User: The target is Enhancer of rudimentary homolog, from Spirotrichea.

Target sequence: MSATASTHTVVLLQFTEDENSRTYLDFDSINDALDGICQIYEQKLKVVNQDAQAITYDLCDLINYLDSIRDLSCLTYNDIQKTYIPHGRDWVKSKIYMSLKKQAK

Starting binder: MEEILDFFEEAARAIGDEEYLREVRRYRPIFPPLPPKRRRRVLQFLHQRLRRRAADLIFRMRDYRSSEEAALLRAAARKVSALLRRLARR

In silico complex, binder last:
């Protein structure tokens, strides 16, 4: 558990072109934020798949879903600089990819 | 119950949203006599408005570099999250 990097992480989402679709989620760590983003996709899959007890998906499908979100970014708090570091969609995709490859070991 | 409106005012101040603060204050005198169902609707409305206003603020502040702007973003996000967690415990 990487609780030592207790990094407040804010996920910014705009699902469609409508600015009313803007929302944010905040998390106590980067890993929690990545899990939260994956859960958003998993919840969408549950809506599409009526038999939702077992959700499986290809990493490519997740990445394509993330690309379909109009605006996706993260802010991670840097305790040394006392400021939030912005990260774009590519950073999020890279972190999720690395996290999932680690779990495969 | 009136204490819950204090949380909405505190959140409004944390994000610096004077228009939203005035709206919360307009509800304060009419909130106590409302029946429980209507109280819930008012709180749901104020909650949805707060989330929208906080999101707008956070999107505008996305590229922060200064400590002052980071403190505002952190305060807004943490205050709103704490308030929402307390509302969920009702």
């Amino acid at each position: 558990m990487s609780a030592t990097a207790s990094t407040h992480t804010v996920v910014l989402l705009q699902f469609t072109e409508d600015e009313n679709s803007r929302t944010y989620l905040d998390f106590d760590s980067i890993n929690d934020a990545l899990d939260g983003i994956c859960q958003i996709y998993e919840q969408k899959l549950k809506v599409v798949n009526q038999d939702a007890q077992a959700i499986t998906y290809d990493l490519c499908d997740l990445i394509n879903y993330l690309d379909s979100i109009r605006d996706l970014s993260c802010l991670t708090y840097n305790d040394i600089q006392k400021t939030y570091i912005p990260h774009g969609r590519d950073w999020v995709k890279s972190k999720i990819y690395m996290s999932l490859k680690k779990q495969a070991k | 119950m009136e204490e819950i409106l204090d949380f909405f005012e505190e959140a409004a101040r944390a994000i610096g949203d004077e228009e939203y603060l005035r709206e919360v204050r307009r509800y304060r005198p009419i909130f106590p006599p409302l029946p429980p169902k209507r109280r819930r609707r008012v709180l749901q409305f104020l909650h949805q408005r707060l989330r929208r206003r906080a999101a707008d603020l956070i999107f505008r502040m996305r590229d922060y570099r200064s400590s002052e702007e980071a403190a505002l973003l952190r305060a807004a996000a943490r205050k709103v999250s704490a308030l929402l967690r307390r509302l969920a415990r009702r």

Expert: All structures and outcomes here are computed predictions, with no experimental measurement behind them.

User: The first step is A70→M, in the binder's fourth helix. What happens?

Expert: A70 rests against the target's T83 and Y84. With methionine, predicted affinity is essentially unchanged. The longer side chain only grazes those residues, and salt bridges appearing elsewhere bring no net gain. The starting design remains the parent.

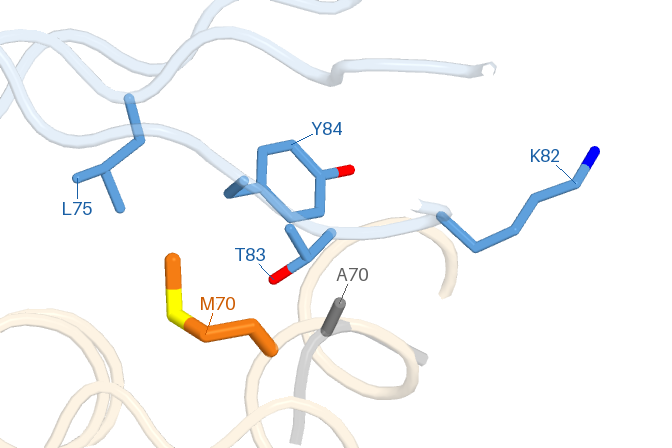
A70→M near target T83 and Y84, with the old side chain gray, the new one orange and target residues blue. Here and below, any dashes link polar atoms that lie close in one sampled model; the text counts only contacts that most of the models share.

User: What about D63→H, in the third helix?

Expert: D63 has no consistent contact with the target. The modelled interaction stays about as strong, and the parent is kept. Histidine finds no steady partner either, which probably explains why losing the charge matters little.

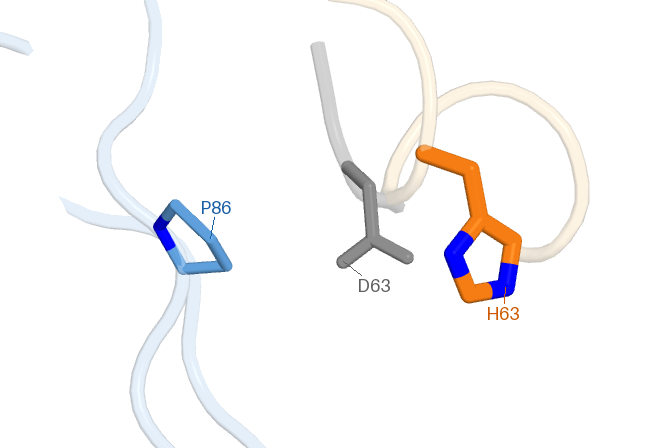
D63→H, with target P86.

User: And F59→E, in the same helix?

Expert: F59 lies against the target's L12, L13, Q14 and R22. This variant is predicted to bind far worse and is dropped. It has no reliable placement on the target, so its contacts cannot be read. A charged carboxylate is probably a poor replacement for a ring covering leucines.

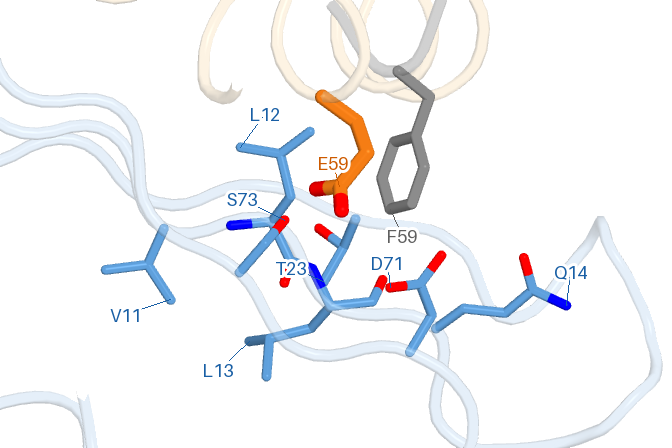
F59→E laid onto the parent's pose, with target L12, L13, Q14 and D71.

User: What does R52→N do?

Expert: R52, also in the third helix, touches and hydrogen-bonds to the target's N20. Predicted affinity increases, making this the new parent. N52 still touches N20 and hydrogen-bonds to the backbone of target E19, N20 and R22. The short amide seems well matched to these main-chain groups. Nearby, binder A55 and D56 gain packing and a salt bridge, respectively, with target R22, though D56 also approaches the like-charged E19.

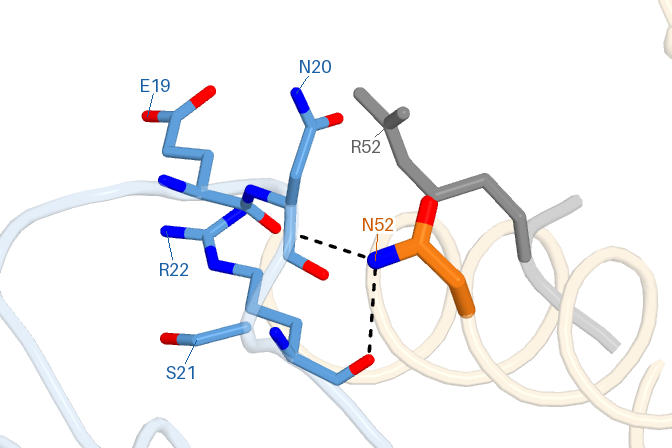
R52→N, with target E19, N20, S21 and R22.

User: How does F59→L compare with that parent?

Expert: Here F59 touches the target's L12, L13, Q14, R22 and D71. Leucine is predicted to bind about equally well, so phenylalanine stays. L59 keeps only L12 and R22, which suggests that covering those two is enough and that aromaticity is optional.

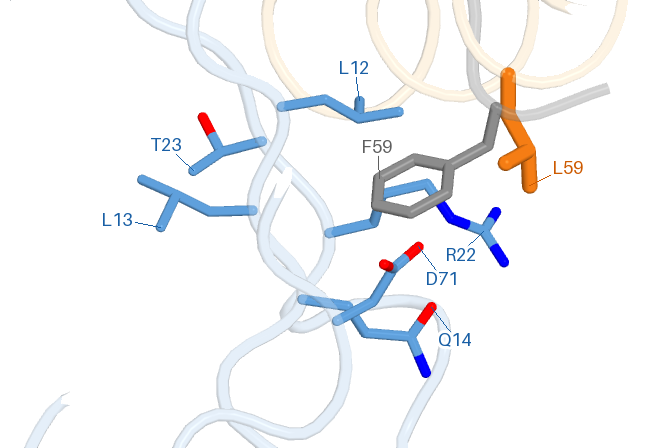
F59→L, with target L12, L13, Q14, R22 and D71.

User: And F59→A?

Expert: This replaces the same ring, with the same five target neighbors. The modelled interaction gets weaker, and alanine is not kept. Its methyl group hardly reaches L12 and R22, probably leaving bare a surface that leucine still covers.

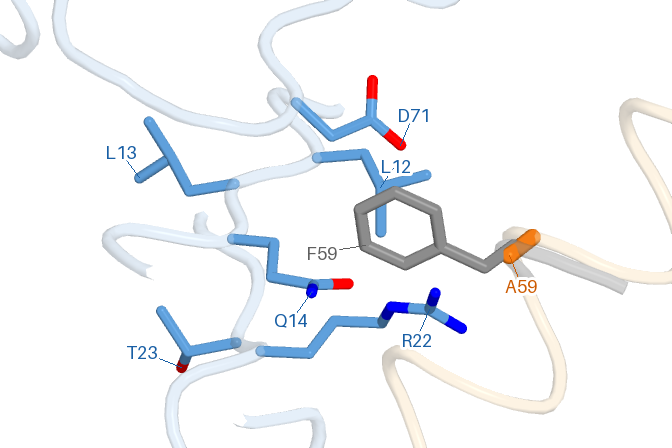
F59→A, with target L12, R22 and their neighbors.

User: What happens with N52→Y and A55→M together?

Expert: N52 bonds to the backbone of target E19, N20 and R22, while A55 sits against R22, T23 and Y24. Predicted affinity decreases sharply, so the parent stands. No dependable binding arrangement emerges. Two bulkier side chains may crowd this close approach, and tyrosine lacks the amide, but neither substitution can be blamed individually.

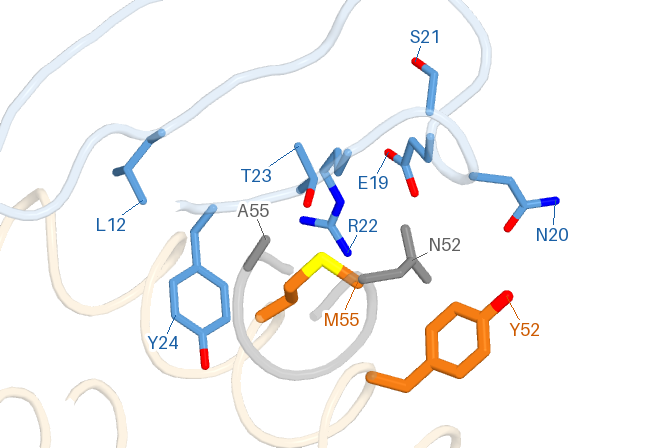
N52→Y and A55→M, with target E19, N20, R22, T23 and Y24.

User: What about R51→H?

Expert: R51, in the third helix, hydrogen-bonds to the backbone of target Y24. The histidine variant is predicted to bind much worse and is discarded. Its position on the target is uncertain, but a shorter, mostly neutral side chain plausibly cannot maintain that bond.

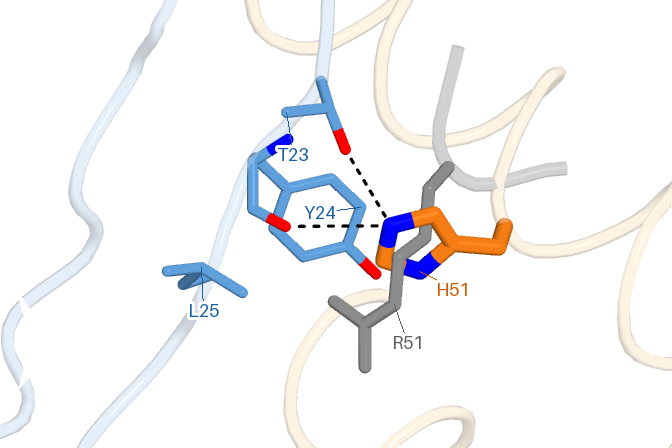
R51→H, with target T23, Y24 and L25.

User: How does S81→M fare, in the fourth helix?

Expert: In the parent, S81 hydrogen-bonds to the target's Y24. The modelled interaction gets much stronger, and this variant becomes the parent. M81 reaches across target H8, V10, Y24 and D26. Its flexible, nonpolar chain likely fills space that serine leaves empty, outweighing the lost hydrogen bond. Binder I58 also gains contact with target V10, M61 with Y84, and R74 with the K82 backbone.

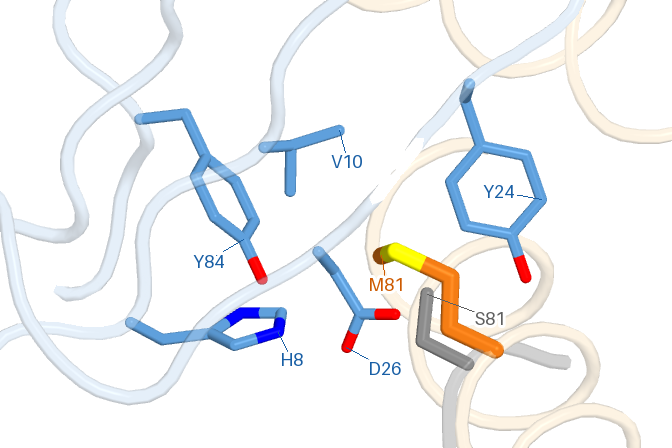
S81→M, with target H8, V10, Y24 and D26.

User: What about R74→M, in that helix too?

Expert: R74 lies along the target's K82, T83 and Y84, hydrogen-bonding to T83 and the K82 backbone. Predicted affinity holds roughly level, and arginine is retained. Methionine loses the hydrogen bonds but touches all three residues, so a long, flexible shape appears more important than charge.

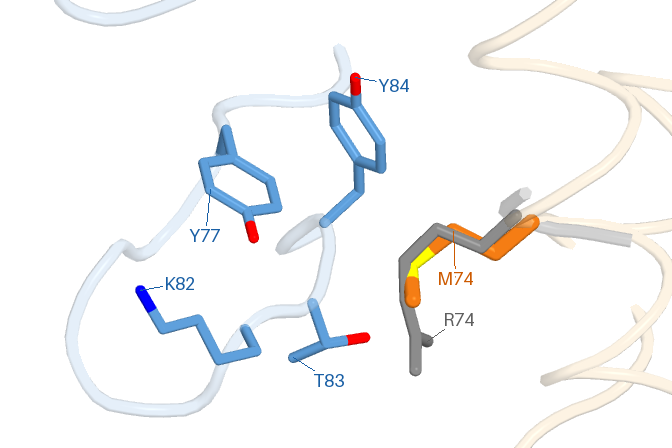
R74→M, with target K82, T83 and Y84.

User: And R74→W?

Expert: The starting point is again arginine, with its packing and hydrogen bonds along target K82 to Y84. Tryptophan is predicted to bind worse and is not carried forward. It touches target L75, T83 and Y84 but gives up K82, while binder N52 loses its contacts with E19 and N20. The rigid ring may shift the binder enough to disturb that distant site.

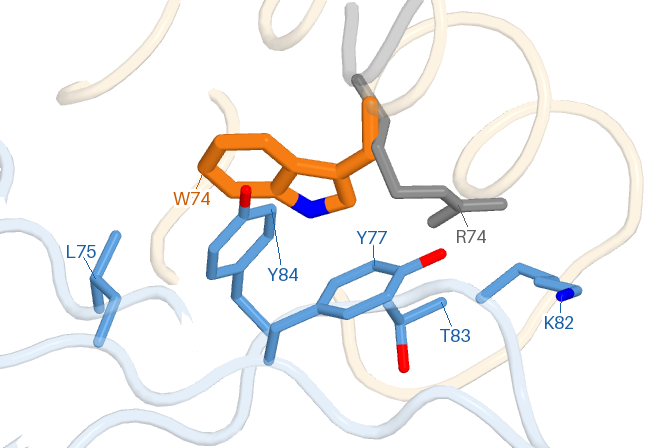
R74→W, with target L75, K82, T83 and Y84.

User: What do N52→E and L84→G do together?

Expert: N52 holds the backbone of target E19, N20 and R22, and the binder's L84, in the fourth helix, leans on target Y24. The modelled interaction gets far weaker, leaving the parent in place. Neither new residue keeps a steady contact. Glutamate cannot donate hydrogen bonds as an amide does and may be repelled by E19, while glycine removes packing and can loosen a helix. Either or both could be responsible.

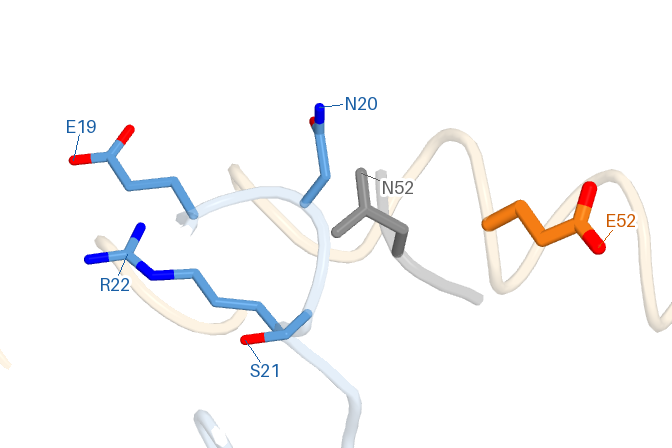
N52→E from the paired step, with target E19, N20 and R22.

User: How about R51→K with F59→H?

Expert: R51 touches target Y24 and bonds to its backbone, while F59 contacts L12, L13, R22 and D71. There is no appreciable change in predicted affinity, so the parent stays. Lysine preserves both Y24 interactions. Histidine covers L12 and R22 and adds a hydrogen bond to D71. Each seems to fill its predecessor's role, although opposing effects could cancel.

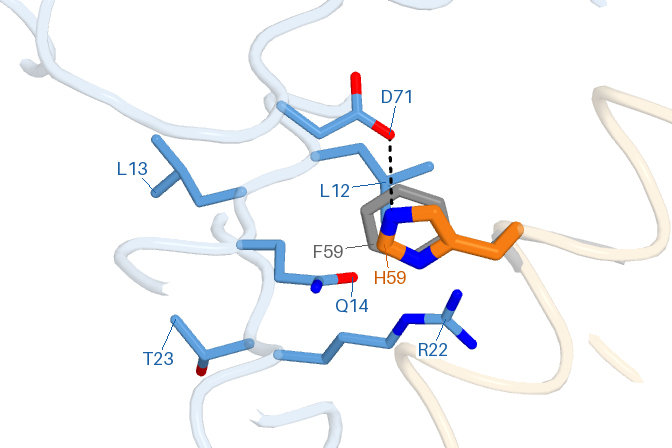
F59→H from the paired step, with target L12, R22 and D71.

User: And S67→R with L84→V?

Expert: Both are in the binder's fourth helix, where S67 has no lasting target contact and L84 meets target Y24. The pair is predicted to bind better and is adopted as the parent. R67 has no steady partner either, and V84 only brushes Y24. The contacts do not explain the gain, and neither substitution can be credited alone.

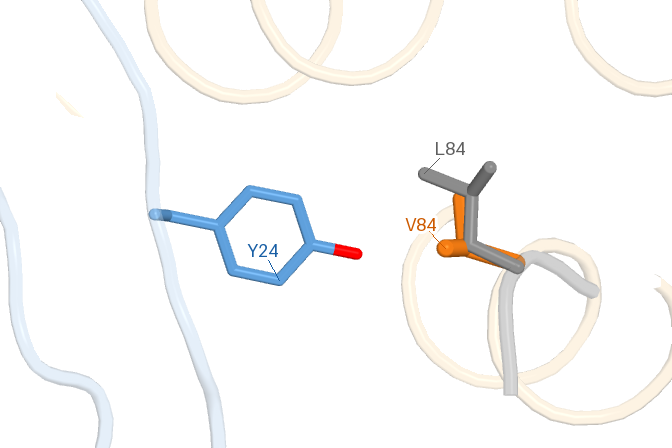
L84→V from the paired step, with target Y24.

User: What happens with I58→W and M81→L?

Expert: I58, in the third helix, sits on target V10, L12 and Y24, and M81 on H8, V10 and Y24. Predicted affinity decreases greatly, and both substitutions are rejected. W58 extends to target L75 and Y84, but L81 touches only H8 and D26. Binder R74 loses target T83, and R78 loses Y77. Tryptophan may overfill the interface, or branched leucine may lack methionine's reach; the pair cannot separate these possibilities.

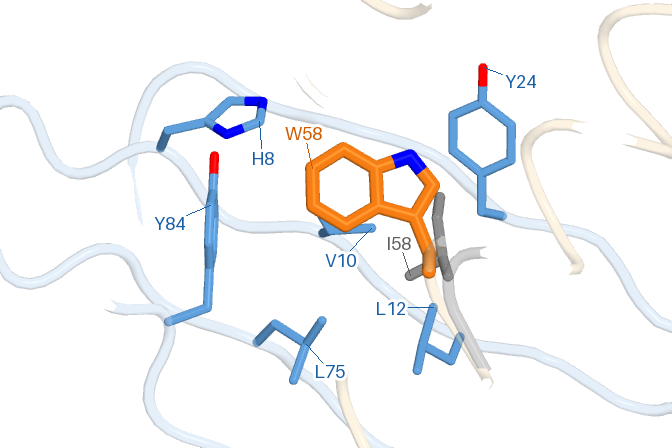
I58→W from the paired step, with target V10, L12, Y24, L75 and Y84.

User: What about F59→W?

Expert: F59 now contacts the target's L12, L13, R22 and D71. The variant is predicted to bind far worse, so phenylalanine remains. Tryptophan keeps those neighbors, adds Q14 and hydrogen-bonds to the T23 backbone. However, binder N52 loses E19 and N20, and binder R62 approaches the like-charged R22. The larger ring probably gains local contacts by displacing more useful ones.

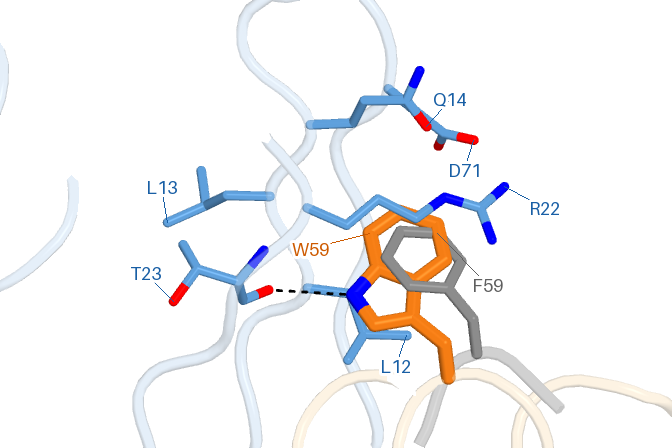
F59→W, with target L12, L13, Q14, R22, T23 and D71.

User: Which design comes out best overall?

Expert: It is the one carrying R52→N, S81→M, S67→R and L84→V. It is predicted to bind far better than the starting design, with a confidently modelled interface.

Final binder: MEEILDFFEEAARAIGDEEYLREVRRYRPIFPPLPPKRRRRVLQFLHQRLRNRAADLIFRMRDYRSREEAALLRAAARKVMALVRRLARR

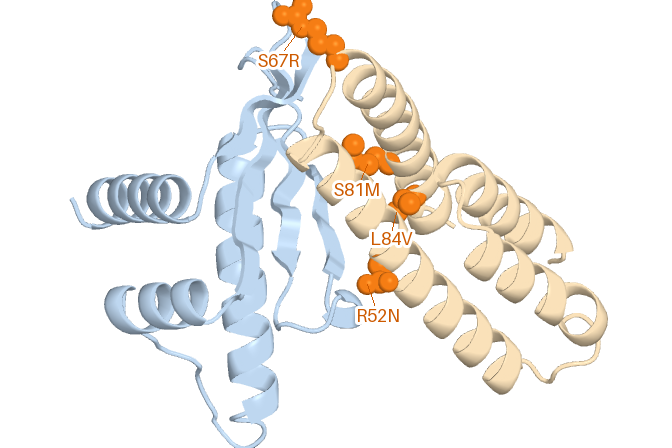
The final complex, with the target pale blue, the binder pale orange and side chains that differ from the start as orange spheres.

User: What does this target want from a binder?

Expert: The predictions favor nonpolar cover over the target's strands around V10, L12 and Y24, bordered by hydrogen bonds to its backbone. Binder I58 and M81 supply much of that cover, with methionine at 81 giving the clearest gain. Position 59 suits a medium-sized, largely uncharged side chain over target L12 and R22: phenylalanine or leucine, and apparently histidine.

At the border, the predictions favor asparagine at binder position 52 for the backbone of target E19, N20 and R22. Position 51 suits a long hydrogen-bond donor, arginine or probably lysine, reaching the Y24 backbone. Position 74 suits a flexible chain, arginine or methionine, along target K82 to Y84. The final model also pairs binder R62 with target D71, and R85 with D26 and D28, though neither position is varied.

The predictions argue against glutamate, alanine or tryptophan at binder position 59, histidine at 51 and tryptophan at 74. Replacing N52, enlarging A55 or I58, and using leucine at 81 or glycine at 84 are also suspect, but only on evidence from paired substitutions. Extra bulk is best avoided wherever it costs the backbone hydrogen bonds of N52.